The starting design is an antibody Fv set against a BAR domain-containing protein from a Deltaproteobacteria bacterium. All structures and binding outcomes here are computed, not measured.

Target: MSERMKMLKEVAICADKFPKKTESLGGIATEAFGNKHKAQIKSLENIANTALKVSDVLDYIKRQTGKSEQDKRWKSKQLGERLLNEIREHLKKDRDTVCKRLNITAEENHLEVYLLLIREFVRQVVIHYEYEISKL

Starting design: VH: EVKLVESGGGLVKPGGSLKLSCTASGITFKNYASSWVRQIPEKRLEWVASITGEDETYYPDSVKGRFTISRDNVRNILYLQMSSLRSEDTALYYCARSALLLYWGQGTLVTVSS VL: DIVMTQAAFSNPVTLGTSASISCRSTKSLDGGGLKDFFYWYLQKPGQSPQLLIYQGSSRASGVPDRFSSSGSGTDFTLRISRVEAEDVGVYYCAQSEGFSVTFGGGTKLEIK

Folding the sequences together gives this model.
């Protein structure tokens, strides 16, 4: 098994544990965005898929959450802050776990594991959002 | 088919306690927000408790400290533990699933009277 | 806290005509996307409440297009064109803010 295949397998193992958080956040996103504002959560997914650094994802969430009088949807039930906390705290710990298990020491490979985890986490949030919105 | 069924209502004296249950089929409580809403017969609806998918709980001031919402994910049951009951707690109690209150049960009647 | 106010009764309507149900909030919903957290529920006789309108104006699944919601500021209206017998019941507006939900007192729709 290639080194990249081992990395992807370990990321997938971590991702199997995401549903508690991603189902909850998908429900919160359904309430915040409904059918009218799908573009905002879809934009997060697109950014996660194309980001070359973690700050691209974090900065998008911060910008959306920081919009004040016009749009409090990302503040609804602390959606934005919850997403930031998951990325900065829990997915960072998952990255460290994967990297330790695979004896990965190079910084660029730590970044790649982290971005893979973020992409999978955001993908699951969006899937659960779409599933919940389909019931409405 | 989604079905929510409340139970455990009844007559209780002021100061007493009662534990309501809500069973669900066709839908799970695990990882999702759920709420209890009460209705004074033929009058207004009042939200009384919510639990998030991450087990955080929220209550209005009218019941805070007296009511506790909880969830058994294995048995798929939502609970409302009520204590220090007052006459103004007399109502039909509904469980509802989702933050949009999309699914509702039929309600269970709680009567608080001497 | 936001208080939602409704008249207890609508004017009785003839089947096939339009009805309007009003809801007034103590706080303007124009700012902060608060209109996205405004809802309508219907409670038919002997039944539990059911969601009609979410996100201010989006119809829930299975709700006919003769139901519509509009409004701004503190004043909101549910309109029902071509009222049918099955529309009888009590209509509740609701507003959520965080995890709190506040319901209006309900308006009973009556048929002549």
């Amino acid at each position: 098994m290639s080194e990249r295949m081992k990395m992807l397998k370990e990321v997938a193992i971590c991702a199997d544990k995401f549903p508690k958080k991603t189902e909850s956040l998908g429900g919160i996103a359904t309430e915040a965005f409904g059918n009218k504002h799908k573009a905002q959560i879809k934009s997060l997914e697109n950014i996660a898929n194309t980001a070359l650094k973690v700050s691209d994802v974090l900065d998008y969430i911060k910008r959306q959450t920081g919009k004040s009088e016009q749009d409090k949807r990302w503040k609804s039930k602390q959606l934005g802050e919850r997403l930031l906390n998951e990325i900065r705290e829990h997915l960072k710990k998952d990255r460290d776990t994967v990297c330790k298990r695979l004896n990965i020491t190079a910084e660029e490979n730590h970044l790649e594991v982290y971005l893979l985890l973020i992409r999978e986490f955001v993908r699951q949030v969006v899937i659960h959002y779409e599933y919940e919105i389909s019931k409405l | 088919e989604v079905k929510l069924v409340e139970s455990g209502g009844g007559l209780v004296k002021p100061g007493g306690s009662l534990k309501l249950s809500c069973t669900a089929s066709g839908i799970t409580f695990k990882n999702y927000a759920s709420s209890w809403v009460r209705q004074i017969p033929e009058k207004r609806l009042e939200w009384v408790a919510s639990i998030t998918g991450e087990d955080e709980t929220y209550y209005p001031d009218s019941v805070k400290g007296r009511f506790t919402i909880s969830r058994d994910n294995v048995r798929n049951i939502l609970y409302l533990q009520m204590s220090s009951l007052r006459s103004e707690d007399t109502a039909l109690y509904y469980c509802a699933r989702s933050a949009l209150l999309l699914y509702w049960g039929q309600g269970t009647l709680v009567t608080v009277s001497s | 806290d936001i208080v939602m106010t409704q008249a207890a009764f609508s004017n009785p309507v003839t089947l096939g005509t339009s009805a309007s149900i009003s809801c007034r909030s103590t706080k303007s919903l124009d700012g902060g996307g608060l209109k996205d957290f405004f809802y309508w529920y219907l409670q038919k006789p002997g039944q539990s409440p059911q969601l009609l309108i979410y996100q201010g104006s989006s119809r829930a699944s299975g709700v006919p297009d003769r139901f519509s919601s509009s409004g701004s500021g503190t004043d909101f209206t549910l309109r029902i064109s071509r009222v049918e017998a099955e529309d009888v019941g009590v209509y509740y507006c609701a507003q959520s803010e965080g995890f709190s939900v506040t319901f209006g007192g309900g308006t009973k729709l009556e048929i002549k």

Numbering runs sequentially along each chain. Heavy-chain Glu54, Asp55 and Glu56 form salt bridges with a basic target patch of Lys20, Lys21 and Arg82, while heavy-chain Leu100 and Leu102 rest against the target's terminal Leu136. The light chain meets the target loops around Gly34 and Arg73.

## Round 1

What happens when heavy-chain Ala99 to Met and Leu100 to Trp join light-chain Gln55 to Asp?

Predicted binding is greatly reduced, so the starting design remains the current lead. Originally, both heavy-chain residues touch target Glu31, and light-chain Gln55 hydrogen-bonds to the target backbone at Phe33, Asn35 and Lys36. The variant cannot be placed reliably, so crowding and lost hydrogen bonds are only possible causes.

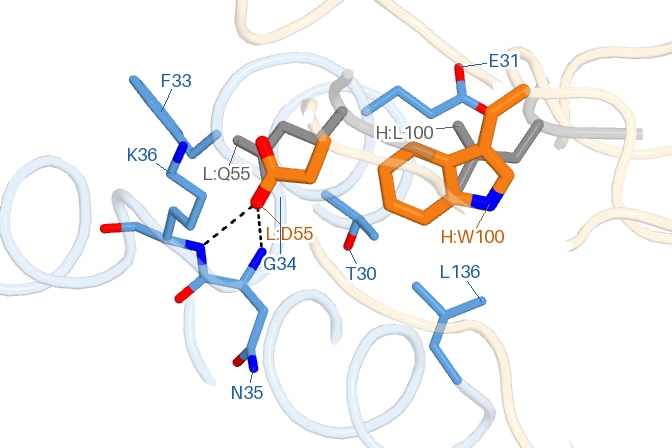
Light-chain Gln55 to Asp and heavy-chain Leu100 to Trp near target Glu31, Asn35 and Leu136, with old side chains gray, new ones orange and target residues blue. Dashes in these pictures mark polar contacts in a single prediction; the text follows the consensus of the predictions, so the two can differ.

## Round 2

How does light-chain Phe99 to Trp fare?

It is predicted to bind better and becomes the current lead. Either ring at this CDR-L3 position lies against target Lys77; the larger indole may cover more of the lysine's hydrocarbon stem.

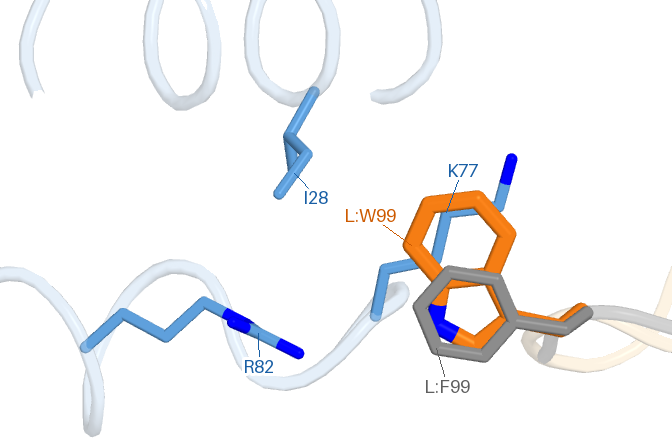
Light-chain Phe99 to Trp near target Ile28, Lys77 and Arg82.

## Round 3

What does light-chain Phe37 to Tyr do?

Predicted binding is reduced, and Phe stays. In CDR-L1, Phe sits against target Ala32, Arg73 and Ser76. Tyr adds contact with Glu31 and a hydrogen bond to the Ala32 backbone but leaves Arg73 and Ser76, apparently a poor exchange.

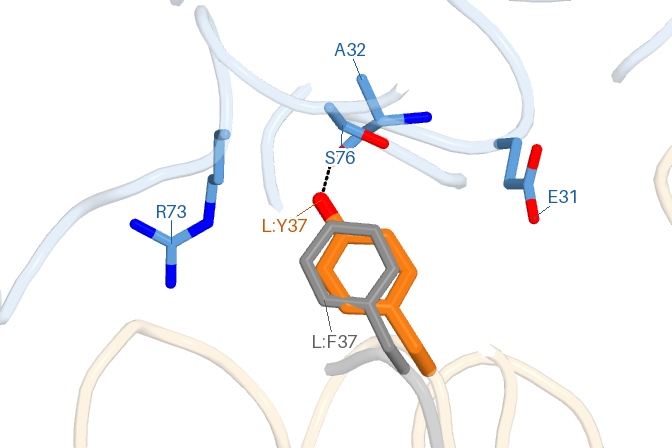
Light-chain Phe37 to Tyr among target Glu31, Ala32, Arg73 and Ser76.

## Round 4

What follows from light-chain Gly33 to Tyr with Ser61 to Trp?

The pair is far inferior by the score and is dropped. Gly33 only grazes target Gln70, whereas Tyr leans on target Asp71 and Arg73. Light-chain Asp36 loses its salt bridge to that arginine, perhaps disturbed by the ring. Position 61 keeps its backbone hydrogen bond to target Leu136, though either mutation could be responsible.

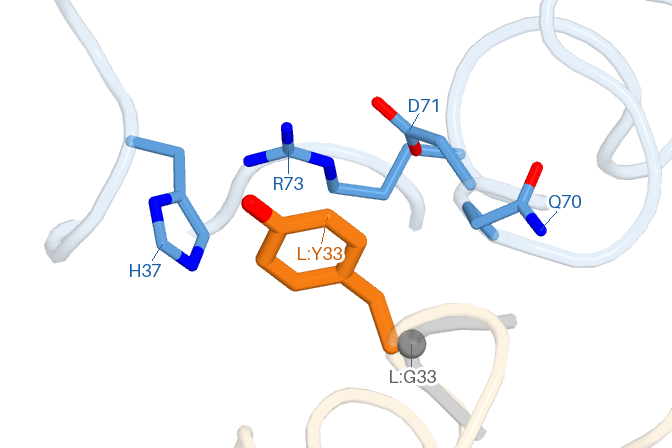
Light-chain Gly33 to Tyr near target Gln70, Asp71 and Arg73.

## Round 5

How do light-chain Gly31 to Tyr, Leu34 to Ala and Trp99 to Phe perform together?

They are predicted to diminish binding and are not kept. Positions 31 and 34 make little or no target contact before or after. Phe99 still meets target Lys77, but undoing round 2 plausibly contributes to the loss.

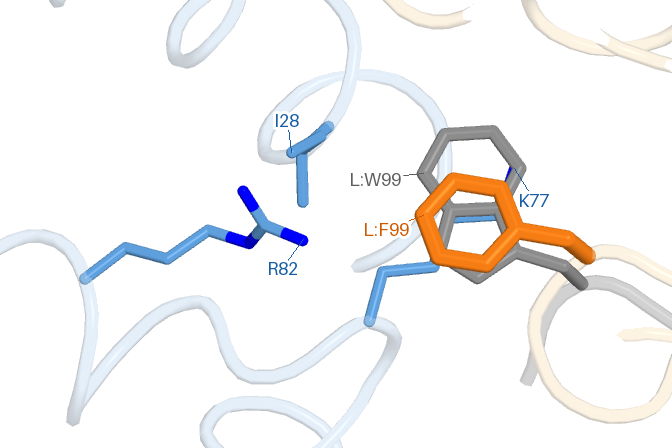
Light-chain Trp99 to Phe beside target Ile28, Lys77 and Arg82.

## Round 6

What about heavy-chain Tyr32 to Glu with Leu100 to Gly?

This variant is predicted to bind worse, so the current lead stands. Tyr32 lies against target Glu23 and Glu132; its replacement hydrogen-bonds to target His128 but brings negative charge near Glu132. Gly100 gives up leucine's packing against target Glu31 and Leu136. Both repulsion and lost packing may matter.

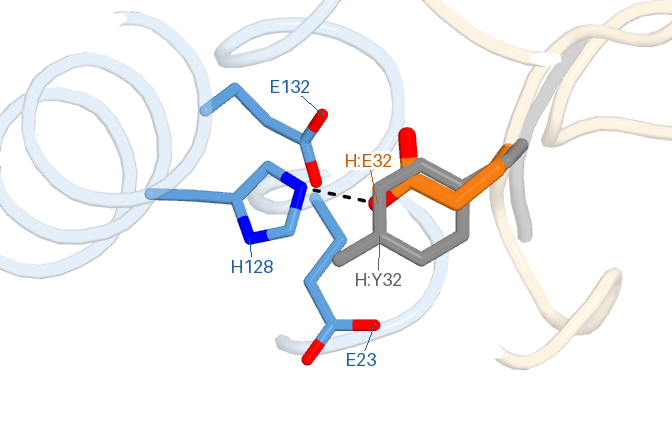
Heavy-chain Tyr32 to Glu near target Glu23, His128 and Glu132.

## Round 7

What comes of heavy-chain Asn31 to His plus light-chain Phe37 to Glu and Gly98 to Trp?

Predicted binding is sharply reduced, and all are discarded. The mutations remove an asparagine that hydrogen-bonds to target Glu23, replace the well-packed Phe37 ring with a charge, and add bulk near target Lys77. With no dependable model of this complex, the cause stays open.

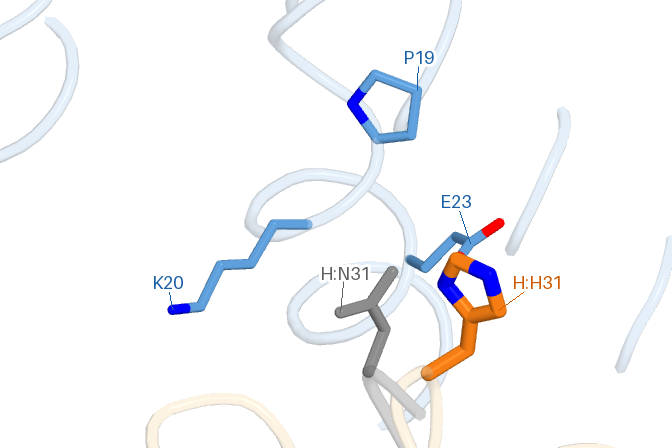
Heavy-chain Asn31 to His, overlaid on the earlier design's pose, near target Pro19, Lys20 and Glu23.

## Round 8

Does heavy-chain Tyr58 to Met with light-chain Phe37 to Thr help or hurt?

The pair is predicted to bind far worse and is set aside. Tyr58 only brushes target Arg82, while Phe37 covers target Ala32, Arg73 and Ser76. Neither replacement holds a lasting contact. Losing the Phe ring seems the larger cost, although it is not tested alone here.

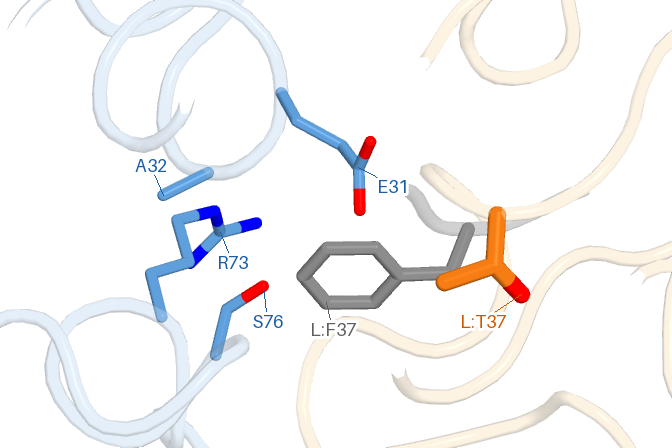
Light-chain Phe37 to Thr near target Ala32, Arg73 and Ser76.

## Round 9

What is the effect of heavy-chain Ala33 to Glu with light-chain Ala60 to Val?

Predicted binding is improved, and both enter the current lead. Ala33 in CDR-H1 has no regular partner, but Glu reaches target Lys77 to form a salt bridge, despite the nearby target Glu31. Val60, like Ala, only skims target Leu136. The charge pair is the likelier explanation, but neither mutation is isolated.

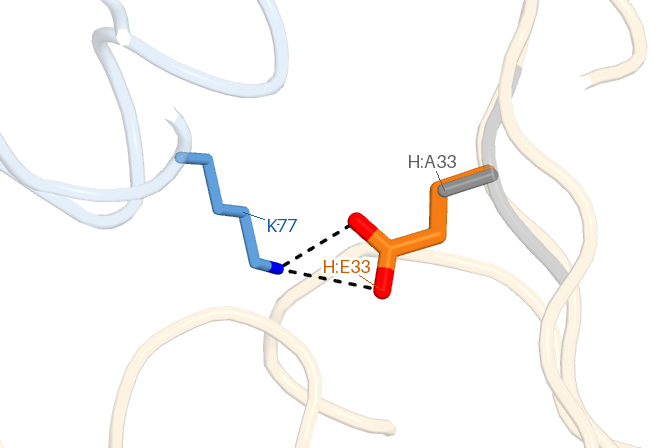
Heavy-chain Ala33 to Glu beside target Lys77.

## Round 10

How does the design respond to heavy-chain Glu54 to Trp and Tyr103 to Asp, plus light-chain Val60 to Asp?

It is far inferior by the score, and the current lead holds. No trustworthy placement emerges. Trp cannot reproduce the salt bridge from Glu54 to target Lys21, and Asp60 may be a poor neighbor for the nonpolar target Leu136. The original Tyr103 has only glancing contact with target Lys135.

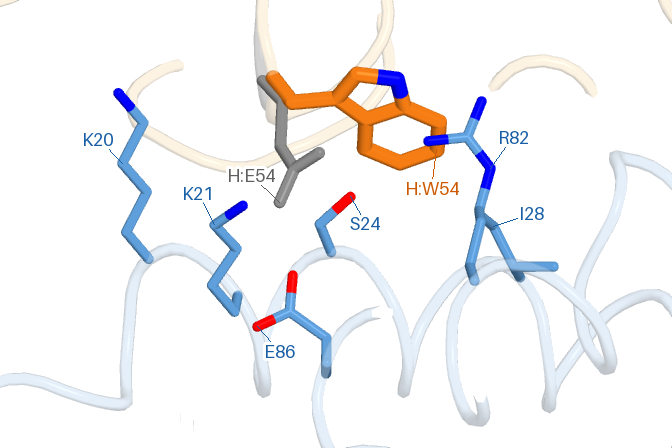
Heavy-chain Glu54 to Trp, overlaid on the earlier design's pose, near target Lys21, Arg82 and Glu86.

## Round 11

What does light-chain Gly98 to Arg bring?

It is predicted to diminish binding, so Gly remains. Gly lightly touches target Glu31 and Lys77, while Arg grazes only Lys77 and forms no salt bridge. A bulky positive group may be unwelcome beside that lysine, though such faint contacts settle little.

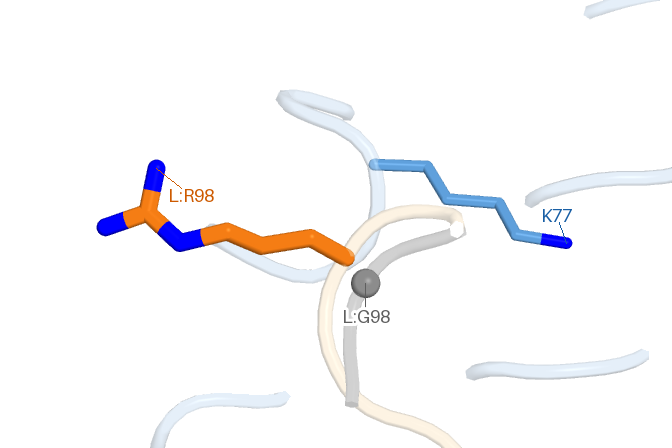
Light-chain Gly98 to Arg beside target Lys77.

## Round 12

Where do heavy-chain Ala99 to Asn and light-chain Lys35 to Ala leave the design?

Predicted binding is essentially unchanged, and the pair is not adopted. Asn99 keeps contact with target Glu31 and adds Gly27, while light-chain position 35 stays unengaged. Losses elsewhere, including light-chain Trp99's contact with target Ile28, may offset any gain.

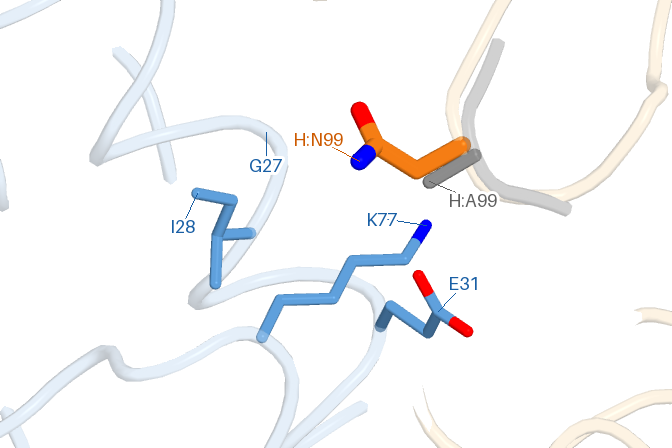
Heavy-chain Ala99 to Asn near target Gly27, Ile28 and Glu31.

## Round 13

What results from heavy-chain Leu102 to Asp with light-chain Ser57 to Gly and Ser61 to Gly?

The variant is predicted to bind much worse and is dropped. Leu102 rests on target Lys135 and Leu136, but Asp retains only Leu136, a poor match for its charge. Light-chain hydrogen bonds from Ser57 to target Lys36 and from Tyr54 to target Asn35 also vanish, while position 61 keeps its backbone bond. These losses may add up.

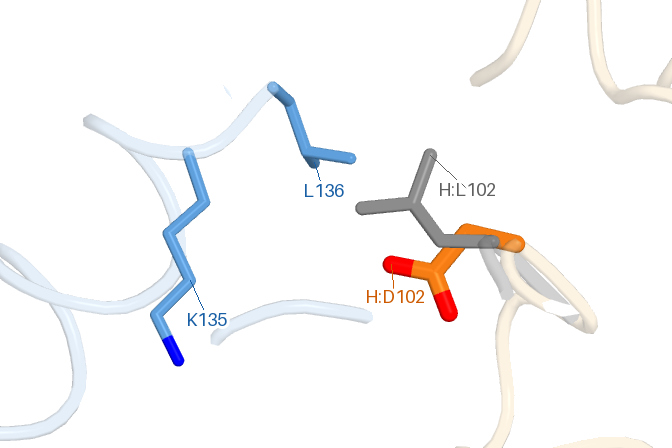
Heavy-chain Leu102 to Asp beside target Lys135 and Leu136.

## Round 14

How do heavy-chain Thr52 to Ser and Ala99 to Asn fare with light-chain Gly32 to Leu?

Together they are predicted to boost binding and are carried forward. Asn99 again adds contact with target Gly27, and position 52 has no steady partner either way. Leu32 keeps a backbone hydrogen bond to target Lys72 but loses the one to Gln70, and light-chain Gln55 rearranges its bonds to the target backbone. These contacts do not clearly explain the gain.

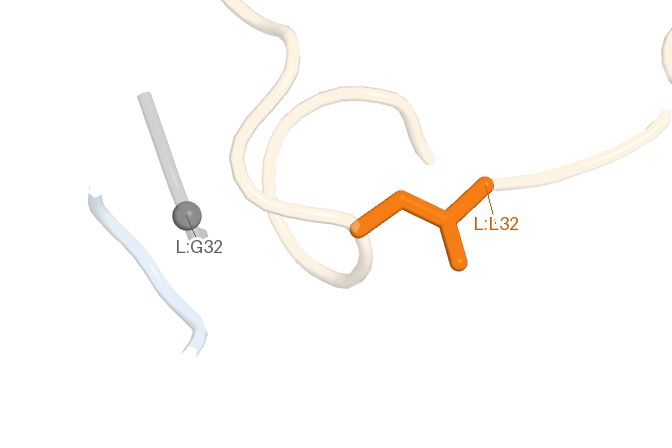
Light-chain Gly32 to Leu, with the old binder overlaid on the new pose.

## What the predictions favor

The round 14 design is the best overall, with a confidently modelled interface, and is predicted to bind far better than the start. It carries heavy-chain Glu33, Ser52 and Asn99 with light-chain Leu32, Val60 and Trp99.

Final design: VH: EVKLVESGGGLVKPGGSLKLSCTASGITFKNYESSWVRQIPEKRLEWVASISGEDETYYPDSVKGRFTISRDNVRNILYLQMSSLRSEDTALYYCARSNLLLYWGQGTLVTVSS VL: DIVMTQAAFSNPVTLGTSASISCRSTKSLDGLGLKDFFYWYLQKPGQSPQLLIYQGSSRVSGVPDRFSSSGSGTDFTLRISRVEAEDVGVYYCAQSEGWSVTFGGGTKLEIK

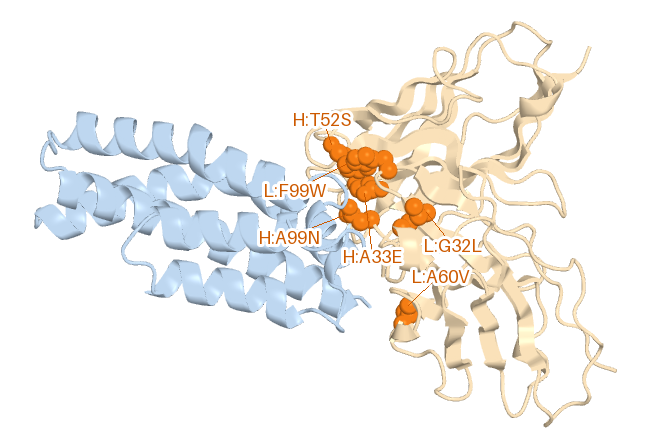
The final complex, with the target pale blue, the binder pale orange and side chains that differ from the start as orange spheres.

On the heavy chain, the predictions favor acids at 33 and 54 to 56, facing target Lys77, Lys20, Lys21 and Arg82. They also favor keeping Tyr32 against the target's glutamates and leucines at 100 and 102 against its Leu136, although this evidence comes from modelled contacts and combined mutations.

On the light chain, single mutations support Trp99 against target Lys77, Phe over Tyr at 37, and Gly over Arg at 98. The best model also retains the polar contacts of light-chain Asp36, Tyr54 and Gln55.

The predictions argue against swapping packed rings or leucines for small or acidic residues, and against crowding the salt bridge to target Arg73. A new hydrogen bond does not necessarily repay the packing it displaces.